# Changes to a minibinder against a Marinobacterium recombinase domain

Target sequence: MSLFGYASIHDDEGKAQLQARLADSARVAGIELDSVAFEETSEPIQLLKILDKLKSGDLLLLSKVYDFTRLSSDQFAKVAQVLLEKQISIAACDVLDSVISLRSNDKARYLTSQVLIEMIAQQSQPARV

Starting binder sequence: SMRKLAVDVLEVIADSPVAPEEARRRARELVERAPGLGELEVVKRAVEVLEGYRGPGFMAIFAFYYGGKFRRWVEAEEAQ

The two are predicted to dock like this:
């Protein structure tokens, strides 16, 4: 079981700030942050590379839900399919309960992750320019 | 099983540091009583705890999501 961090670069937030946020949340979760990937463009290239490396039972920590809600519906559907197939639990630093749930057993992590995925799916936009 | 899912969901609420004290207490009490109850009764009582959840934020969404899932299951079971 490994904890992977992911953050898209946008607005005023730089890599150091995003790294610190992910590290702080990993500390709250009590799980060592294995690696972090940063997405510097609108295309989810780094995200897809992480998804390819994930194994069943691994964890994905987003710096914020926006890292996923910014994806088009088509992009998110592909991501969610991989998460489901590999049974990956997700959490987001801006959703405290999702981070706290990582301290629990695998079932609690997954149950919370499913609600987070559904919430994001309802916020995703149709294909965007 | 639906019993196991309901108990697992209630444990998440019971252990949540942000859930209201009443919600945590009701969830914990049901988890403790569940071994002596049948599956349908456990899930029906879980619906009551989840639909009775009064709090802001993500945990309200969590309670609503699973409360709906369990209510639909209960309705399907009772229609047979």

The target was a resolvase/invertase-type recombinase catalytic domain-containing protein from an unclassified Marinobacterium, and the binder was an 80-residue minibinder. The site was mostly helical. Target residues V95, I100, A108, L111, T112, V115, L116 and M119 formed a largely nonpolar surface, accompanied by the charged D97, K107 and E118 and the polar S101 and Q114.

In the starting design, L5, D8, V9 and V12 of binder helix 1 faced target K107, A108 and L111, and P17 in the following loop rested against target I100. Binder helix 4 supplied F58, M59, F62, Y65 and Y66.

Structures and outcomes alike were computed, so every verdict here reflects a prediction and not an assay. Each mutant was made from, and compared with, the best design up to that point, called the parent. All changes were in the binder.

## M59E+F62K

M59E+F62K was predicted to be severely damaging. In the parent's helix 4, M59 lay against target D97, and F62 covered target L111, T112 and V115. The mutant could not be placed on the target with confidence, so its contacts were unknown. Glutamate could be repelled by D97, and lysine would bring a charge onto a nonpolar patch, but the pair did not reveal how much each mattered.

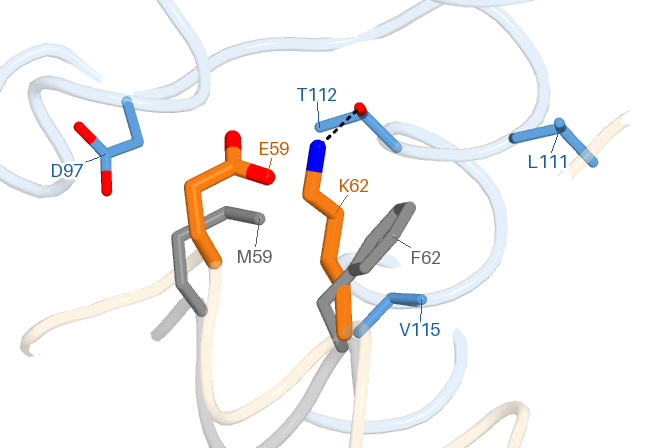
M59E+F62K near target D97, L111, T112 and V115, with old side chains in gray, new ones in orange and target residues in blue. Each close-up shows one of several predicted models, with close polar atoms joined by dashes; a bond that most other predictions lack is treated as absent in the text.

## F58M+Y66L

With F58M+Y66L, the design ranked far lower. Binder F58 had nestled among target V95, T112, V115 and L116, whereas M58 reached only D97. Binder Y66 had touched target L111 and V115 and hydrogen-bonded to the L111 backbone, while L66 kept only V115.

The binder also shifted. Its E11 gained a salt bridge to target K107, V12 moved from A108 to L111, and Y65 reached M119, while P17 left I100 and M59 left D97. Removing both aromatic rings apparently unseated the original arrangement, and the new contacts did not compensate.

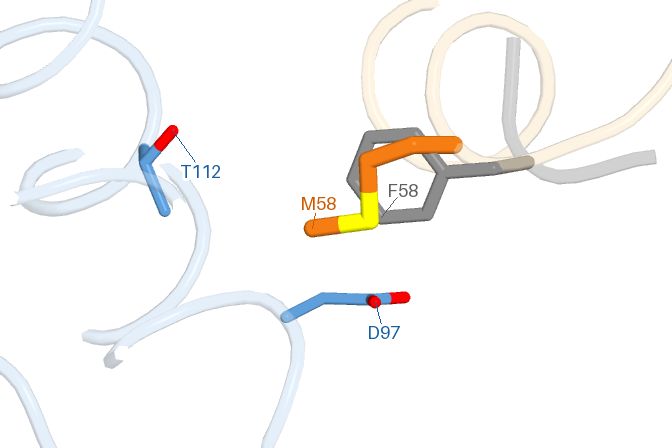
F58M with target D97 and T112, the old binder laid onto the new pose.

## V12E

V12E made binding much less likely, by the model. V12, in binder helix 1, had sat against target A108, and with glutamate there no reliable complex emerged. A longer, charged side chain probably fitted poorly against that small nonpolar residue, where it would have to shed water, even with target K107 nearby.

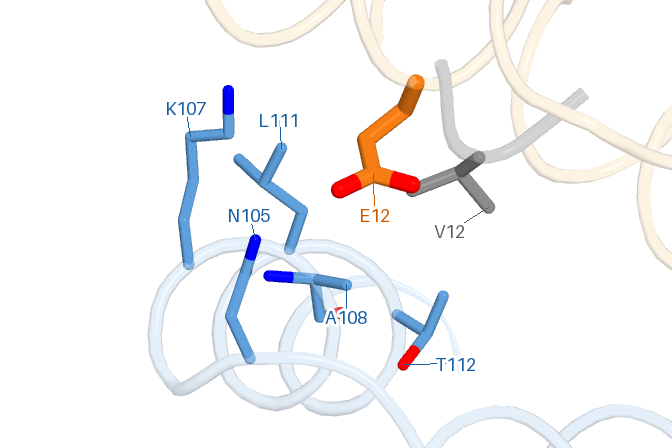
V12E with target K107, A108, L111 and T112.

## F58Y

F58Y was expected to reduce affinity. The tyrosine kept the phenylalanine's contacts with target V95, T112, V115 and L116 and added D97 and M119. It also hydrogen-bonded to the backbones of T112 and L116, and to D97 through its own backbone, while binder M59 lost touch with D97.

These richer contacts did not explain the decline. One possibility was that burying a hydroxyl in this nonpolar pocket cost more than its hydrogen bonds returned.

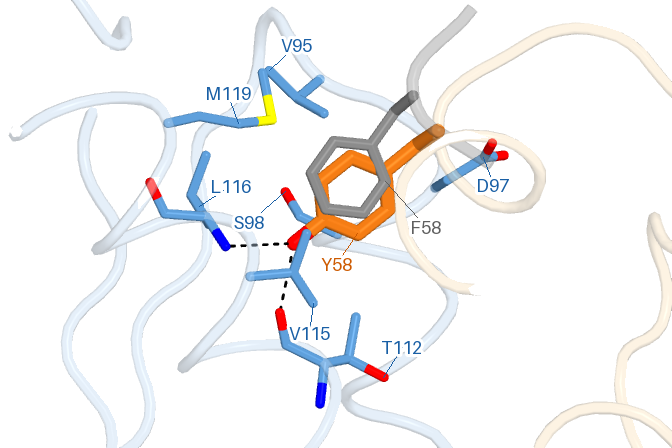
F58Y among target V95, D97, T112, V115, L116 and M119.

## Y66L

On its own, Y66L was predicted to destabilize the complex greatly. Leucine stayed against target V115 but lost both the side-chain contact with L111 and the hydrogen bond to its backbone. This helix 4 position seemed to need tyrosine's reach, its hydroxyl or both. The change was thus enough for a large loss without F58M, which left the methionine's effect in the earlier pair unresolved.

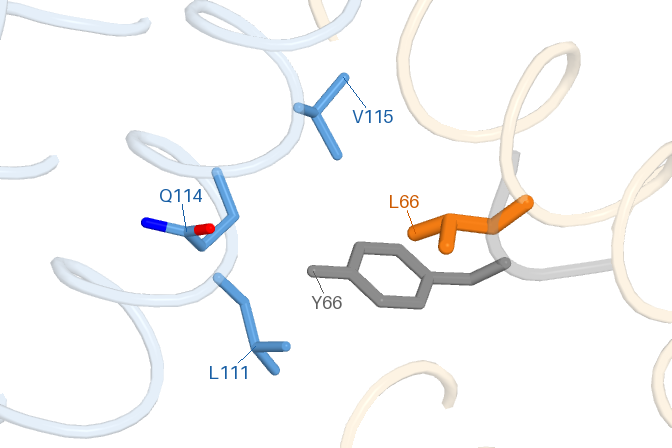
Y66L beside target L111, Q114 and V115.

## D15N+V18S

D15N+V18S was expected to enhance affinity. In the binder loop, V18 had only grazed target D97, whereas S18 formed a hydrogen bond with it. A small hydroxyl-bearing side chain is a natural partner for a carboxylate. Position 15, in helix 1, made no consistent target contact as either residue, though removing its negative charge could have eased the approach to D97. Neither change could be credited alone, and both were carried forward in the new parent.

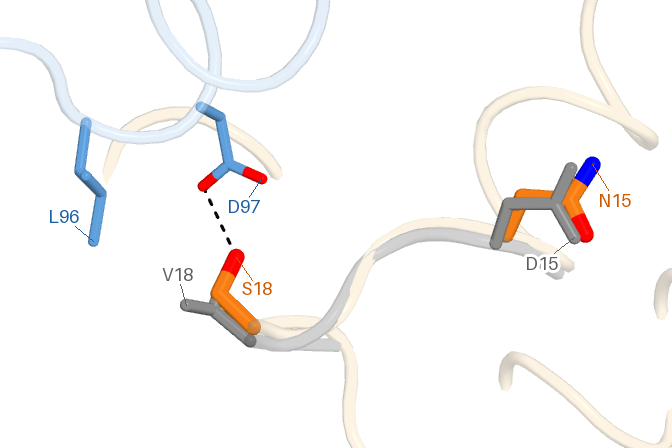
D15N+V18S with target L96 and D97.

## D8L

D8L was predicted to be tolerated, ranking about level with the parent. Aspartate at this helix 1 position had leaned on target K107. Leucine kept that contact and reached L111, and binder F58 picked up D97. The extra nonpolar contact may have been offset by losing a negative charge near the lysine. The change was not kept.

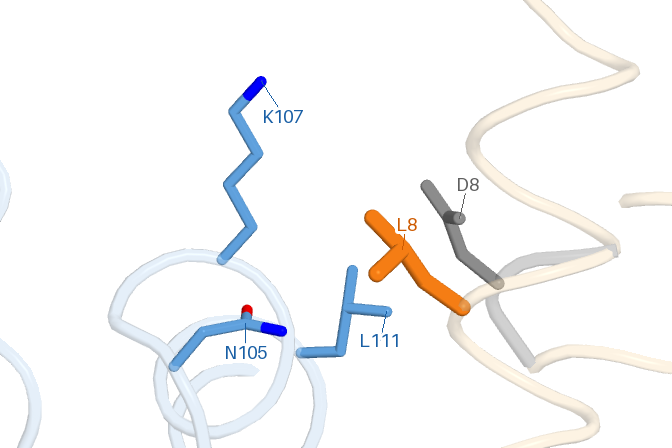
D8L near target N105, K107 and L111.

## V12Q+I61V

The V12Q+I61V mutant ranked lower. Binder Q12 preserved the contact with target A108 and added a hydrogen bond to T112. In helix 4, V61 touched target M119, as I61 had in the parent. With no contact lost at either position, the cause was unclear. A longer polar residue might have been awkward beside A108, or the smaller valine might have covered M119 less well.

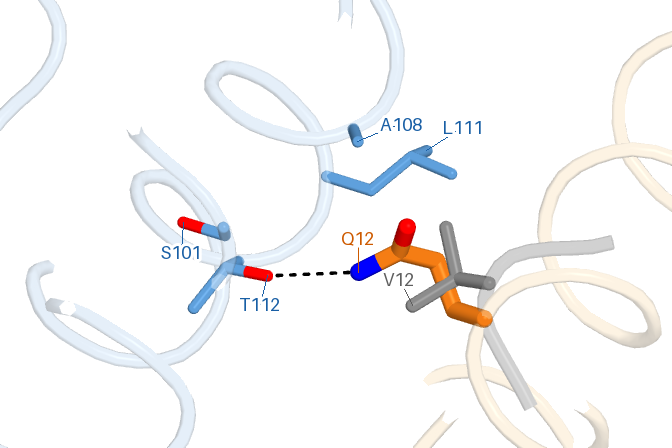
V12Q with target S101, A108, L111 and T112.

## L5M+F58Y

The model rated L5M+F58Y less likely to bind. At position 5 of helix 1, methionine only brushed target L111, as leucine had in this parent. Y58 retained the pocket contacts, added target D97 and hydrogen-bonded to the T112 backbone, while binder I61 gained V115. Since F58Y alone had already ranked lower on an earlier parent, the tyrosine was the likelier cause, although L5M was not tested separately.

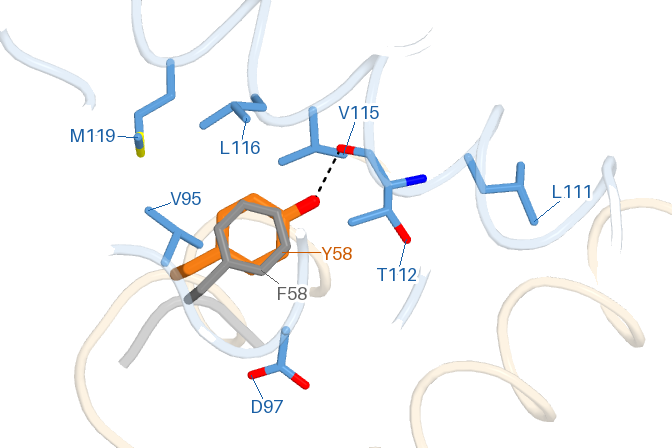
F58Y with target V95, D97, T112, V115, L116 and M119.

## F58W+I61Y

A steep fall in affinity was predicted for F58W+I61Y. The parent's F58 occupied the pocket of target V95, T112, V115 and L116, with I61 alongside on M119. The mutant had no dependable binding arrangement. Enlarging two residues about a helical turn apart may have crowded the interface, but either could have been responsible.

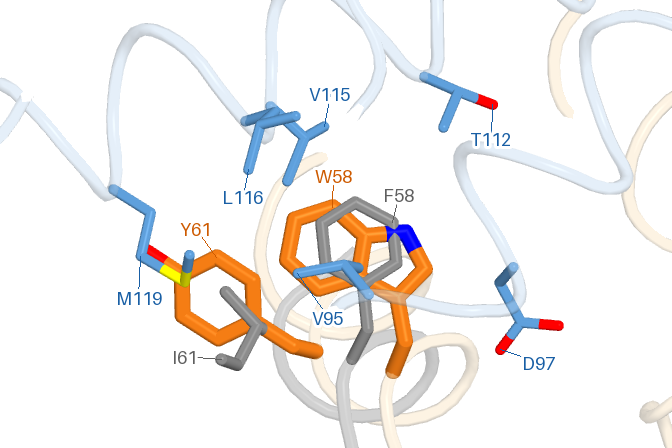
F58W+I61Y with target V95, T112, V115, L116 and M119.

## F58S

F58S was predicted to destabilize the complex severely. The model could no longer settle on a position for the binder. Serine is too small and polar to replace a phenyl ring among target V95, T112, V115 and L116, so the pocket was presumably left unfilled. Together with the tyrosine result, this suggested a need for both bulk and nonpolar character at binder position 58.

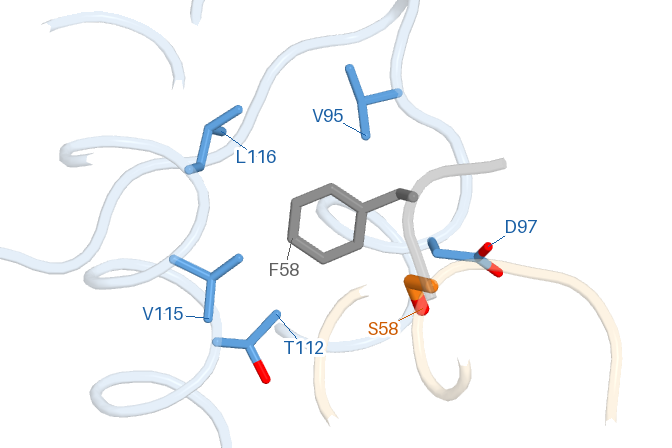
F58S amid target V95, D97, T112, V115 and L116.

## F62A

F62A ranked far below the parent. Binder F62 had spanned target L111, T112 and V115, and the alanine mutant yielded no trustworthy complex. Because alanine adds no charge and suits a helix, the loss of the large nonpolar ring was the simplest explanation. That loss could also have accounted for the outcome of M59E+F62K.

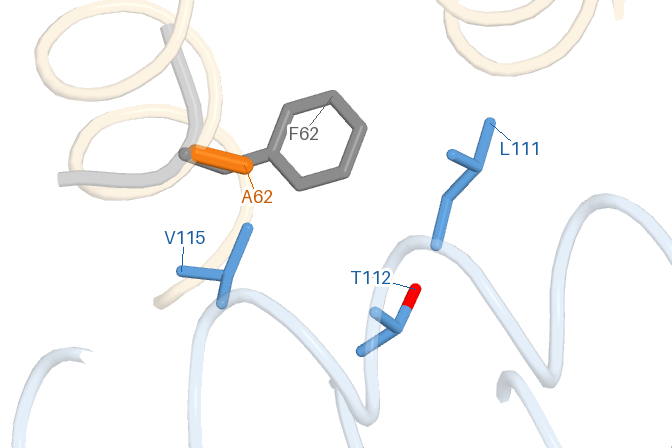
F62A facing target L111, T112 and V115.

## S16H

S16H was predicted to be advantageous. In the parent's loop, S16 had hydrogen-bonded to target D97. Histidine lay against D97 and I100 and formed hydrogen bonds with the D97 backbone and with S101. Elsewhere, binder D8 gained a salt bridge to target K107, and F58 gained both a contact with D97 and a backbone hydrogen bond to it.

An imidazole ring offers a flat surface as well as hydrogen-bonding nitrogens, which seemed well matched to this partly polar, partly nonpolar spot. This mutant became the parent.

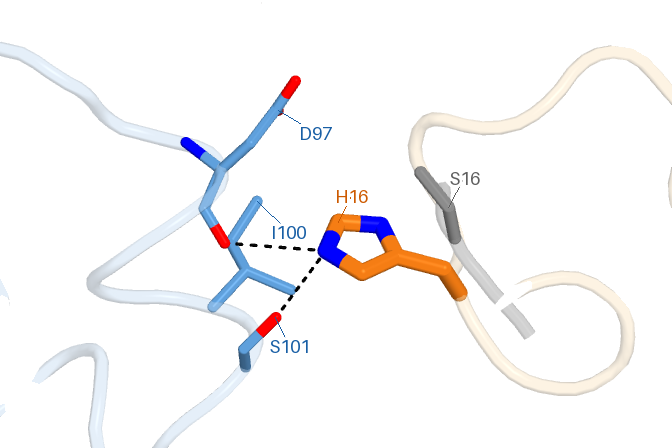
S16H with target D97, I100 and S101.

## N15D+H16S

Restoring the starting residues with N15D+H16S was expected to reduce affinity sharply. Binder S16 again hydrogen-bonded to target D97, without the histidine's reach to I100 and S101. The backbone hydrogen bonds from binder F58 and M59 to D97 disappeared, as did the contact between F58 and target M119. Position 15 still had no stable partner.

The result agreed with the value of H16, and showed that S18 could not sustain the parent's standing by itself. The returning negative charge at position 15 may have added to the loss, but it was not isolated.

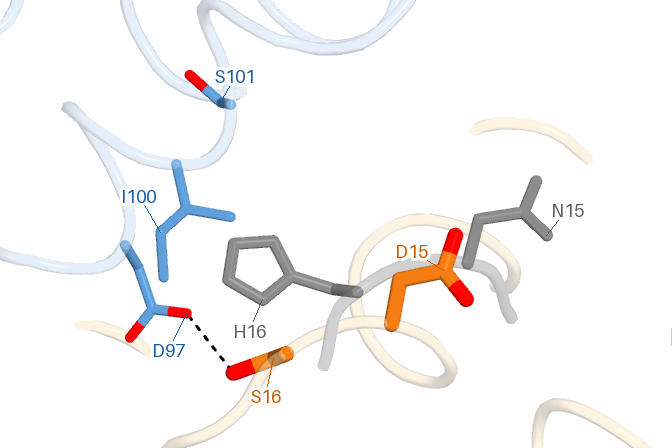
N15D+H16S near target D97, I100 and S101.

## L5F

By the model, L5F made binding more likely. The parent's leucine in helix 1 had made only glancing contact with target L111, while phenylalanine settled against it. The broader ring probably closed a gap over this nonpolar residue, which binder V9, F62 and Y66 also approached. The gain came despite the loss of the backbone hydrogen bond between binder F58 and target D97. L5F was carried forward.

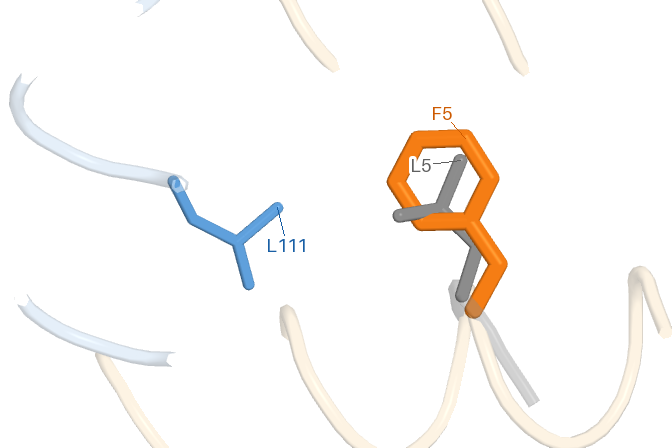
L5F beside target L111.

## V12Y

V12Y was predicted to be highly damaging. The tyrosine touched target T112 as well as A108, but binder F5 came off L111. Binder H16 lost its close fit against target D97 and its bond to that residue's backbone, forming a different hydrogen bond to D97 instead, and I61 gained M119. The bulky ring appeared to disturb useful contacts on both sides of position 12, consistent with there being little room opposite A108.

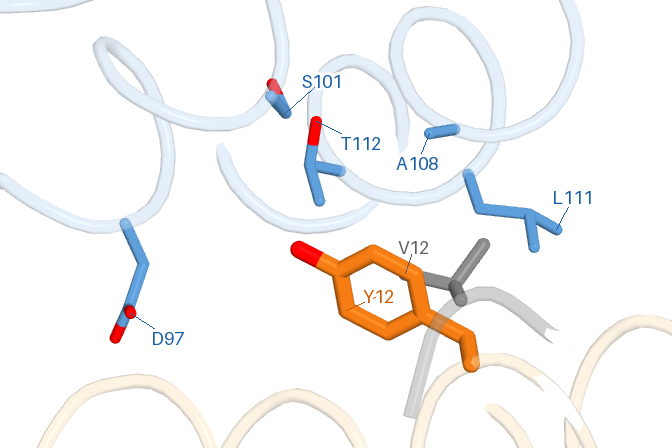
V12Y with target D97, S101, A108, L111 and T112.

## F5V+V12I

For F5V+V12I, the model predicted a less stable complex. Binder V5 scarcely reached target L111, where phenylalanine had fitted well. I12 kept A108 and added L111, but binder V9 and F62 both lost L111, and M59 lost its backbone hydrogen bond to D97. Shortening position 5 plausibly undid the benefit of the ring, and the extra methyl group at 12 may have displaced neighbors. The two effects could not be separated.

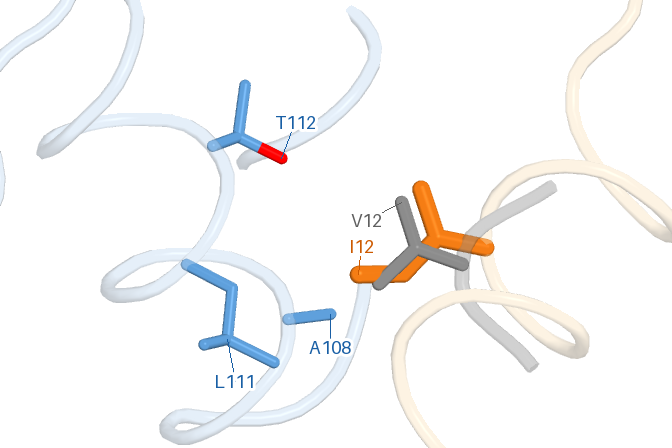
V12I with target A108, L111 and T112.

## S18D

S18D was expected to reduce affinity. The loop serine's hydrogen bond to target D97 gave way to two negative charges close together. Binder H16 also lost its hydrogen bonds to the D97 backbone and S101. Repulsion between the carboxylates probably unsettled the loop, so the cost extended beyond the changed residue.

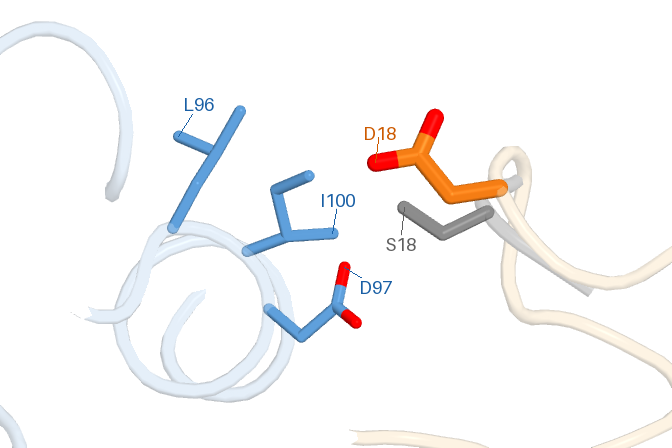
S18D near target L96, D97 and I100.

## P17L

P17L ranked lower than the parent. Proline had rested on target I100, whereas leucine, though larger, made only marginal contact. Binder F58 regained its backbone hydrogen bond to target D97, without making up the difference. Proline restricts the backbone, so it may have both met I100 directly and held the loop in a shape that presented H16 and S18. The parent was retained.

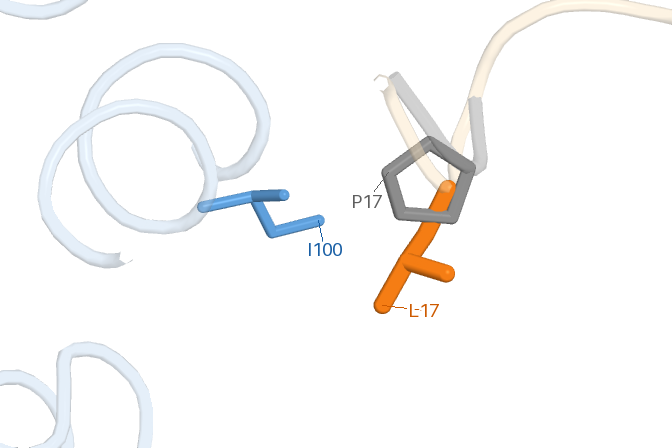
P17L beside target I100.

## The final design

The best design was the starting binder with L5F+D15N+S16H+V18S. It ranked far higher than the start, and its interface was predicted with confidence.

Final binder sequence: SMRKFAVDVLEVIANHPSAPEEARRRARELVERAPGLGELEVVKRAVEVLEGYRGPGFMAIFAFYYGGKFRRWVEAEEAQ

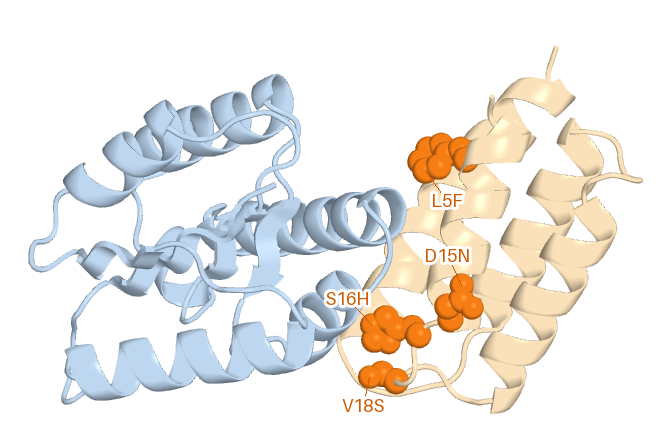
The whole final complex, with the target in pale blue, the binder in pale orange and the side chains that differ from the start as orange spheres.

## What this target wants from a binder

The predictions favored an aromatic face on binder helix 4. Phenylalanine was preferred at 58, among target V95, T112, V115, L116 and M119, and at 62, across L111, T112 and V115. Tyrosine at 66 combined nonpolar contact with a hydrogen bond to the L111 backbone. Binder M59 and Y65 also contributed contacts, but neither was tested alone.

On helix 1, the predictions favored phenylalanine at 5 against target L111 and a compact valine at 12 opposite A108. Position 8 accepted either aspartate, which paired with target K107 in the final design, or leucine. In the loop, the preferred set was histidine at 16 for target D97, I100 and S101, proline at 17 for I100, and serine at 18 for D97. Asparagine at 15 came with the gains, but its own contribution remained uncertain.

The predictions argued against shrinking the aromatics at 58, 62 and 66, adding a hydroxyl at 58, placing a bulky or charged residue at 12, and putting a negative charge at 18 next to target D97. Extra contacts alone were a poor guide, since several mutants gained hydrogen bonds and still ranked lower.